# An antibody Fv against a rhodanese-related sulfurtransferase

A surface that mingles nonpolar side chains with acids, amides and lysines poses a problem of compromise: a binder must cover the oily groups without stranding the polar ones away from water. Such a site, built of helices and loops, lies on a rhodanese-related sulfurtransferase from an unclassified Hydrogenobaculum. Every structure and every effect on binding described here comes from computation, not experiment.

The target sequence, possibly one domain of the protein: MLKHTKTLLDVRMDKKEFDVDKVMDMFCCKEYIYIPFDEIVDNENLEYMLDKSKEYFVVCNSGNKSKYVVDMLNSLGFKAFNIEGGLKGLLEDDKLNVS

The starting Fv: VH: DVQLQESGPSLVKPSQTLSLTCSVTGDWENPPTLSWIRKFPGNRLEYMGFVFKRGFAIYNPSLKSRISITRDTSKNQYYLDLNSVTTEDTATYYCANADPTYWGQGTLVTVSA VL: DIVLTQSPATLSVTPGNSVSLSCRASQSAGYYVHWYQQKSHESPRLLIKYAHDLQSGIPSRFSGSGSGTDFTLSINSVETEDFGMYFCQQTEDIPTTFGGGTKLEIK

A model of the two together, with the target as the first chain:
């Protein structure tokens, strides 16, 4: 599908390094955007910062904060999807394989 | 300075809905993201949920089937509804901003037959 | 949920002595632990934010330390107005949670 861009939206409060390219490949994302949870949930200009034609795959450490961001974005007319289990869930299997 | 004041009934019967209002006054330039927190007998605090400036609410999963937090921006008022209460919901209920740095004085709600 | 365990439950101290209050998280909370004081018949008062940041108007005898799973609130030379309940709170994950509290009382 070449009709819309898939974007990885990272909403962690403390941005530690992780294998961005691996996670983007898992969800076929072409862009990575970082907006901390506290900056996104109270942002009155959100419709100008984000693009409703894109699909947003939202990630945090555990999947809990990102779930709320997804619900909020979808209520505003965006196309958002939660990465269940967050980075911890995604990278736990990779940890076992990378050792 | 922001002032927060809880209001509502002090006695609610089991199985009924507990309904509280938080009124926000002072020189707060934007309505705050507002939270509800309760303190049980024995001094245990529980974060119940909050509503963002845009009206979206986040709830403690332990309460999610029973709780509703809403607001009326024209009145600078925030509302807590807790359905199907039991005596275990007896607590002092506070409204507070999101941090929270500003707390209301709290209102004791007793659930008793 | 991140469970916060505060110890001791009650701490008796003679004014002038120093104390340390413990808050342990069931999983890492980073630096997103905050400390509150609540005196009888009052609302909680924020003392320390982000584990270490002393809030404006809080006496310098209060300090916080720690990160990850182990956090400490220290009160150097306890004064009579310091007696009451102390709570830690984590905001790393949702739902935000509080510790069970430590009661600081006169010995």
């Amino acid at each position: 599908m070449l009709k819309h861009t898939k974007t990885l939206l990272d909403v962690r409060m403390d941005k530690k390094e992780f294998d961005v390219d691996k996670v983007m490949d898992m969800f076929c994302c072409k862009e990575y955007i970082y907006i901390p949870f506290d900056e996104i949930v109270d942002n009155e200009n959100l419709e100008y910062m984000l693009d409703k034609s894109k699909e947003y795959f939202v990630v945090c450490n555990s999947g809990n904060k990102s779930k709320y961001v997804v619900d909020m974005l979808n209520s505003l007319g965006f196309k958002a999807f939660n990465i269940e289990g967050g980075l911890k869930g995604l990278l736990e299997d990779d940890k076992l394989n990378v050792s | 300075d922001v002032q927060l004041q809880e209001s509502g009934p002090s006695l609610v019967k089991p199985s009924q809905t507990l309904s509280l209002t938080c009124s926000v006054t002072g020189d707060w330039e934007n309505p705050p993201t507002l939270s509800w927190i309760r303190k049980f007998p024995g001094n245990r605090l529980e974060y119940m949920g909050f509503v963002f400036k845009r009206g979206f609410a986040i709830y403690n999963p332990s309460l999610k089937s029973r709780i509703s937090i809403t607001r009326d921006t024209s009145k600078n008022q925030y509302y807590l509804d807790l359905n199907s209460v039991t005596t275990e919901d007896t607590a002092t209920y506070y409204c507070a901003n999101a941090d929270p740095t500003y707390w209301g004085q709290g209102t004791l709600v007793t659930v008793s037959a | 949920d991140i469970v916060l365990t505060q110890s001791p439950a009650t701490l008796s101290v003679t004014p002038g002595n120093s104390v340390s209050l413990s808050c342990r998280a069931s999983q890492s909370a980073g630096y997103y632990v905050h400390w509150y004081q609540q005196k009888s018949h009052e609302s909680p008062r924020l003392l320390i934010k982000y584990a270490h940041d002393l809030q404006s108007g809080i006496p310098s005898r209060f300090s916080g330390s720690g990160s990850g799973t182990d956090f400490t609130l220290s009160i150097n030379s306890v004064e009579t107005e310091d007696f009451g309940m102390y709570f830690c709170q984590q905001t790393e994950d949702i739902p935000t949670t509080f510790g069970g509290g430590t009661k600081l009382e006169i010995k």

Numbering runs sequentially along each chain, rather than by an antibody convention. Each round alters the incumbent, the best design so far, and is judged against it.

## The CDR-H2 and CDR-L3 loops

In round 1, the predicted effect of heavy K53S with light I94L on binding is a reduction. Neither the starting design nor this variant can be placed reliably on the target, so contacts offer no explanation.

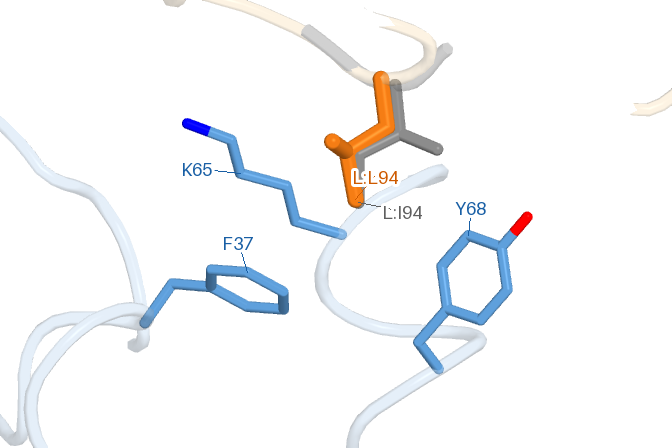
Light I94L near target Phe37, Lys65 and Tyr68, with the old side chain gray, the new one orange and target residues blue. Throughout, dashed lines are the polar contacts of just the one model drawn; only those that persist from model to model count as bonds in the text.

Round 2 makes light I94V alone, and the computed effect is negative. Valine keeps the branching of isoleucine with one carbon fewer, but the binding mode remains too uncertain to interpret.

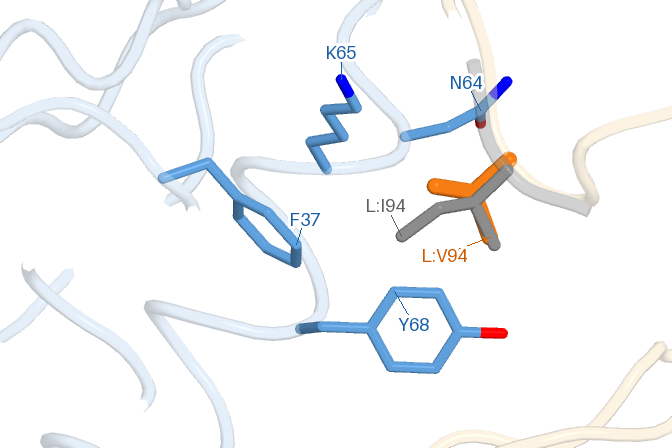
Light I94V near target Phe37, Asn64, Lys65 and Tyr68.

With heavy K53Y, in round 3, the model suggests that the Fv may well bind more avidly. A defined complex emerges, with Tyr53 against target Asn43, Glu44 and Met72. A broad ring probably offers a better resting surface than a flexible lysine. This variant becomes the incumbent.

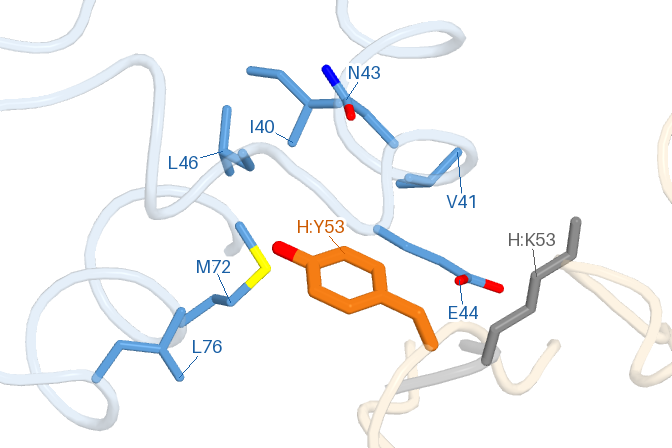
Heavy K53Y among target Asn43, Glu44 and Met72.

## The light-chain loops and their neighbours

Round 4 combines heavy R54G with light G30Y, Y32H and Y50M, a set predicted to come out ahead of the incumbent. Light Tyr30 reaches target Glu17 and Asn61, where glycine made no lasting contact. Light His32 stays against target Met13 but trades tyrosine's hydrogen bond to that backbone for one to the Asp14 side chain. Heavy Thr33 gains a hydrogen bond to target Asp42.

Meanwhile, heavy position 54 surrenders a salt bridge to target Glu47 and contact with Leu76, and light position 50 loses its faint touch on Asp38. The gains apparently outweigh the losses, though no single change can claim the credit. All four are carried forward.

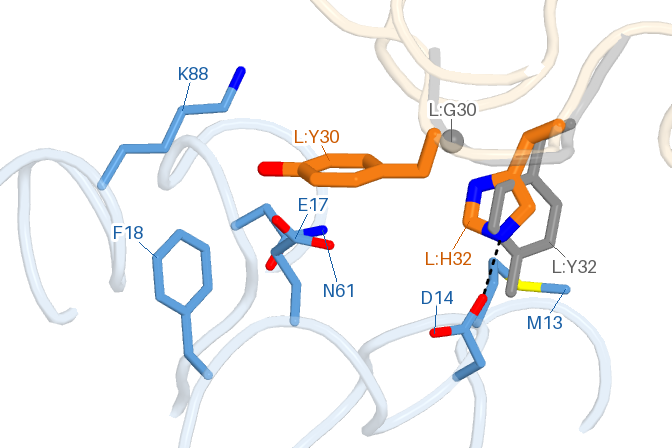
Light Y32H and G30Y beside target Met13, Asp14, Glu17 and Asn61.

Predicted binding strength for round 5, light S28M with I94T, seems far lower than for the incumbent, and the complex loses its definition. Light Ser28 had no persistent partner, whereas Ile94 lay against target Lys65 and Tyr68. Putting a smaller, polar threonine there is the likelier cause, although the changes are not separated.

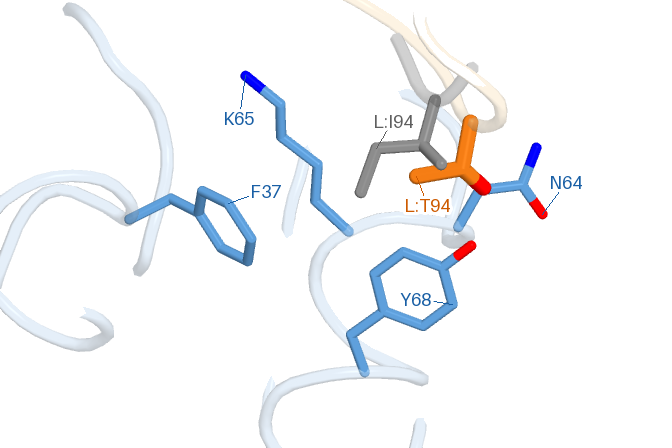
Light I94T near target Phe37, Lys65 and Tyr68.

## The heavy chain along the helices

In round 6, the modelled effect of heavy P32H with F52T is neutral, and the incumbent stays. His32 only grazes target Asp42, against which proline rested. Thr52 keeps target Val41 and exchanges Met72 for Asp42, suggesting that a ring at this position is not indispensable.

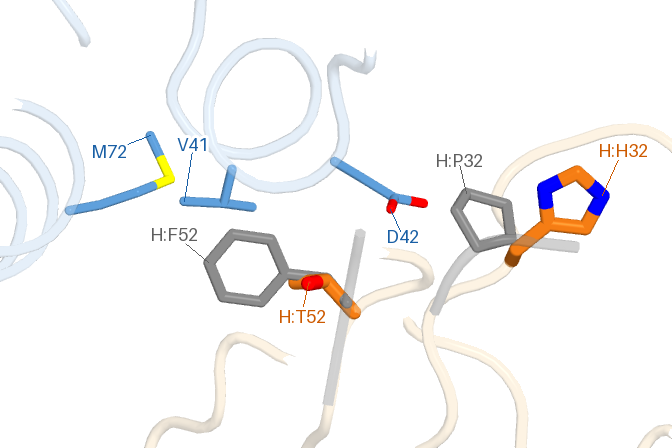
Heavy F52T and P32H beside target Val41, Asp42 and Met72.

Round 7 pairs heavy Y53F with F56T, and the predicted effect is strongly negative. No dependable binding mode survives. Tyr53, which lay along target Val41, Asn43 and Glu44, loses only a hydroxyl. Phe56 loses the entire ring that covered target Met72 and Leu76, plausibly the greater sacrifice.

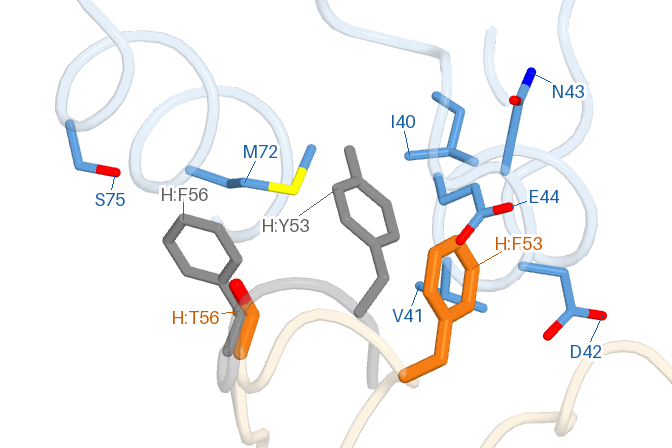
Heavy Y53F and F56T, superposed on the earlier design's pose, near target Val41, Asn43, Glu44 and Met72.

## CDR-L1 and the flanks of CDR-H2

With light H32L, in round 8, the Fv is expected to bind less avidly. Leucine touches target Met13 and Asp14 but cannot supply histidine's hydrogen bond to the carboxylate. That loss is a reasonable explanation, although contacts also shift elsewhere, with heavy Phe56 leaving target Leu76.

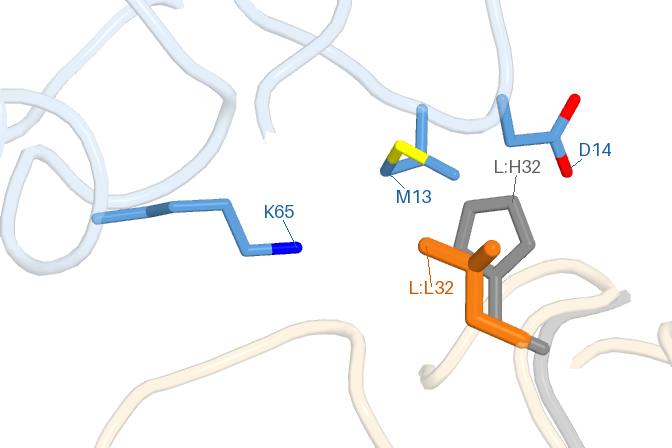
Light H32L beside target Met13 and Asp14.

Round 9, heavy F52Y with light S28W, should by prediction fall far behind the incumbent. Tyr52 keeps phenylalanine's contacts with target Val41 and Met72, while the previously idle light position 28 merely brushes Lys88. Heavy Phe56 again leaves target Leu76, but these modest differences do not explain so large a decline.

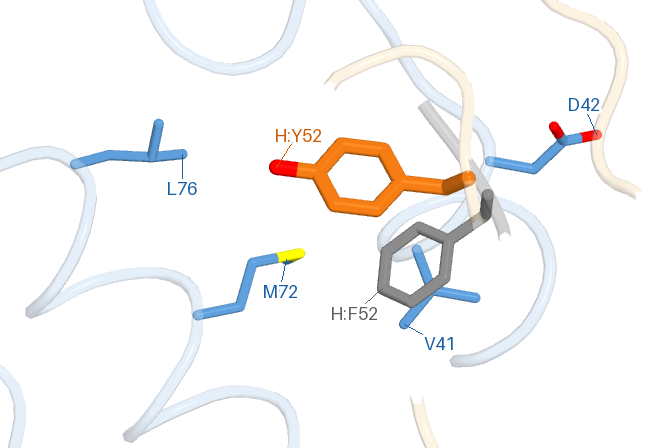
Heavy F52Y near target Val41, Met72 and Leu76.

For round 10, heavy I58F with light S28F, Y30E and D93V, computed binding strength seems far lower. Light Glu30 forms a salt bridge to target Lys16 and a hydrogen bond to Asn61, but abandons Glu17 and approaches the like charge of Asp14. Light Val93 lacks aspartate's hydrogen bonds to target Ser62 and Asn64, and Phe28 finds no partner. Heavy Phe58 retains target Tyr68 but loses Phe37. The blame cannot be apportioned.

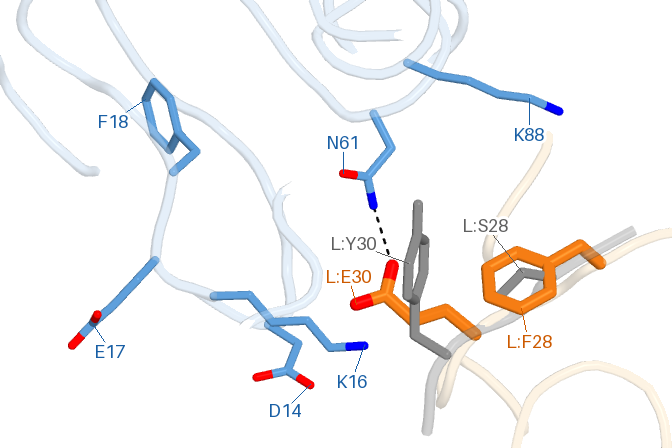
Light Y30E and S28F near target Asp14, Lys16, Glu17, Asn61 and Lys88.

## CDR-L3 and the surface around target Phe37

In round 11, the predicted effect of heavy A57T with light D93I is an improvement, and both enter the incumbent. Heavy position 57 has no regular contact before or after. Light Ile93 gives up the hydrogen bonds to target Ser62 and Asn64 yet remains against Asn64. Light Tyr30, Tyr31 and Ile94 now reach target Phe18, Lys16 and Phe37, respectively. Perhaps the light chain seats better without a carboxylate to strip of water.

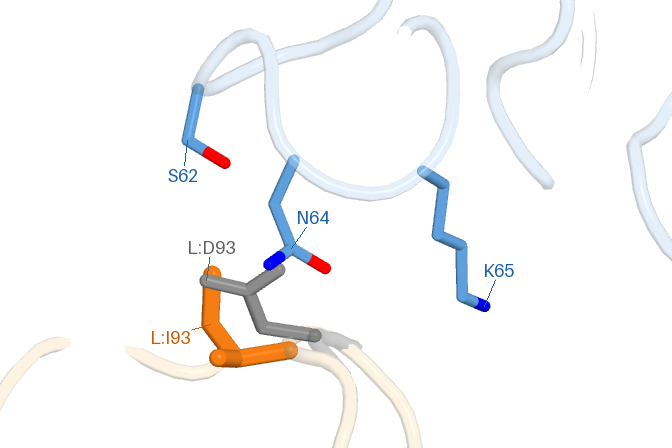
Light D93I beside target Ser62, Asn64 and Lys65.

Round 12 brings heavy F50N, F52Y and F56Y together with light I94L, and the computed effect is negative. Heavy Asn50 loses phenylalanine's hold on target Phe37 and Val41, a plausible cost. Tyr52 moves from target Met72 to Asp42, and Tyr56 exchanges Leu76 for a hydrogen bond to the Tyr68 backbone. Light Leu94 preserves isoleucine's contacts, which directs suspicion toward the heavy chain.

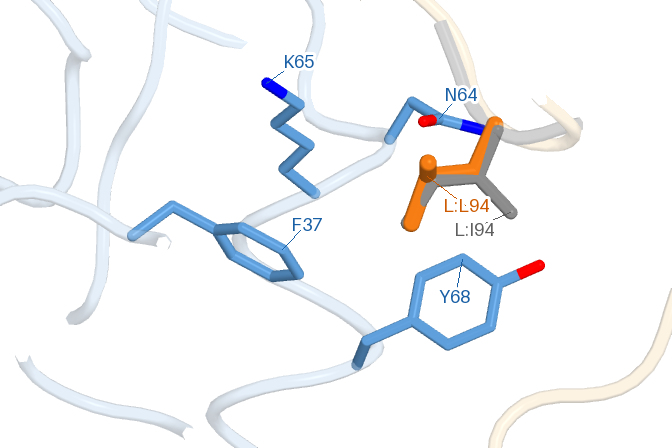
Light I94L among target Phe37, Asn64, Lys65 and Tyr68.

## The edges of the site

With light Y30N, in round 13, the Fv is predicted to bind much less avidly. Tyrosine spanned target Glu17, Phe18 and Asn61, whereas asparagine only skims Asp14, Glu17 and Asn61. Neighbouring light Tyr31 also loses target Lys16. This isolated change suggests that polarity cannot substitute for the ring's breadth.

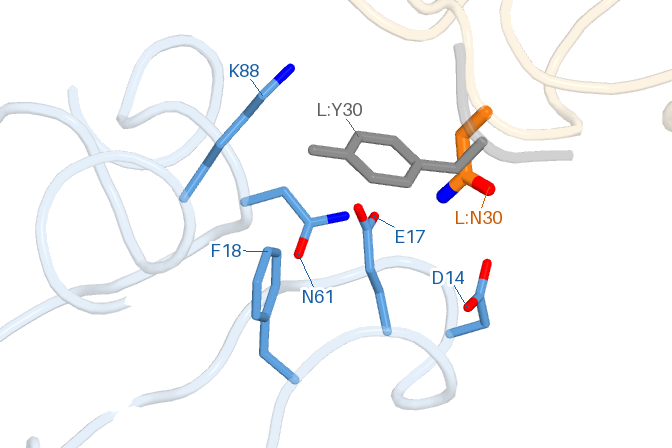
Light Y30N near target Glu17, Phe18 and Asn61.

Round 14, heavy Y53F with light I93M, is expected to finish ahead, and both changes are kept. Heavy Phe53 retains target Asn43 and Glu44 and adds Val41, Leu46 and Met72, while light Met93 rests against Asn64 as isoleucine did. Shedding the hydroxyl may let the ring settle among nonpolar groups, though its contribution is not isolated. The result also points toward heavy F56T as the liability in round 7.

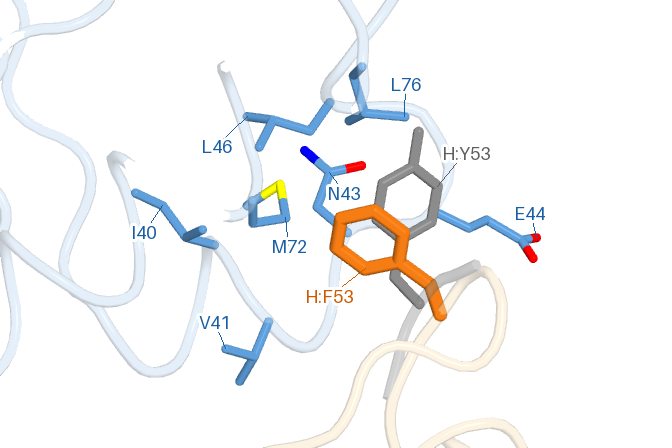
Heavy Y53F among target Val41, Asn43, Glu44, Leu46 and Met72.

Modelled binding strength for round 15, heavy G54L with light T91S, seems lower than for the incumbent. Light Ser91 keeps the hydrogen bond from its backbone to target Lys65. Unlike glycine, heavy Leu54 reaches target Glu44 and Leu46, but adjacent Phe53 loses its packing against Val41, Asn43 and Leu46 while gaining Asp42 and a backbone hydrogen bond. The leucine may be displacing its neighbour.

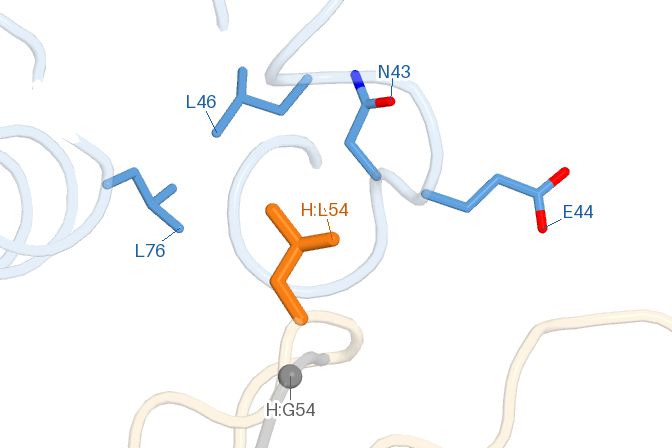
Heavy G54L beside target Asn43, Glu44 and Leu46.

## What the site asks of a binder

The best design is that of round 14, with a confidently modelled interface and far better predicted binding than the start. It carries heavy K53F, R54G and A57T, and light G30Y, Y32H, Y50M and D93M.

Its sequence: VH: DVQLQESGPSLVKPSQTLSLTCSVTGDWENPPTLSWIRKFPGNRLEYMGFVFFGGFTIYNPSLKSRISITRDTSKNQYYLDLNSVTTEDTATYYCANADPTYWGQGTLVTVSA VL: DIVLTQSPATLSVTPGNSVSLSCRASQSAYYHVHWYQQKSHESPRLLIKMAHDLQSGIPSRFSGSGSGTDFTLSINSVETEDFGMYFCQQTEMIPTTFGGGTKLEIK

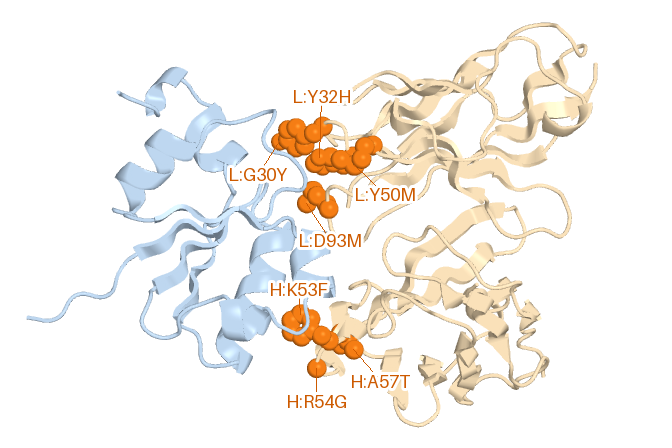
The whole final complex, with the target pale blue, the binder pale orange and side chains that differ from the start as orange spheres.

The predictions favor a nonpolar CDR-H2 over target Phe37, Val41, Leu46, Tyr68, Met72 and Leu76. Phenylalanines at heavy 50, 52, 53 and 56 provide it together with Ile58, although position 52 appears to tolerate threonine. Heavy Thr33 adds a hydrogen bond to target Asp42.

On the light chain, they favor a broad aromatic at 30, a hydrogen-bonding histidine at 32 for target Asp14, a long nonpolar side chain at 93 against Asn64, and isoleucine at 94 against Phe37, Lys65 and Tyr68.

The clearest things to avoid are asparagine at light 30 and leucine at light 32. Evidence from combined changes also argues against small polar residues at heavy 50, heavy 56 or light 94, and against added bulk at heavy 54 or light 28. Throughout, the predictions favor well-fitted nonpolar surface, and a new salt bridge or hydrogen bond does not reliably repay its loss.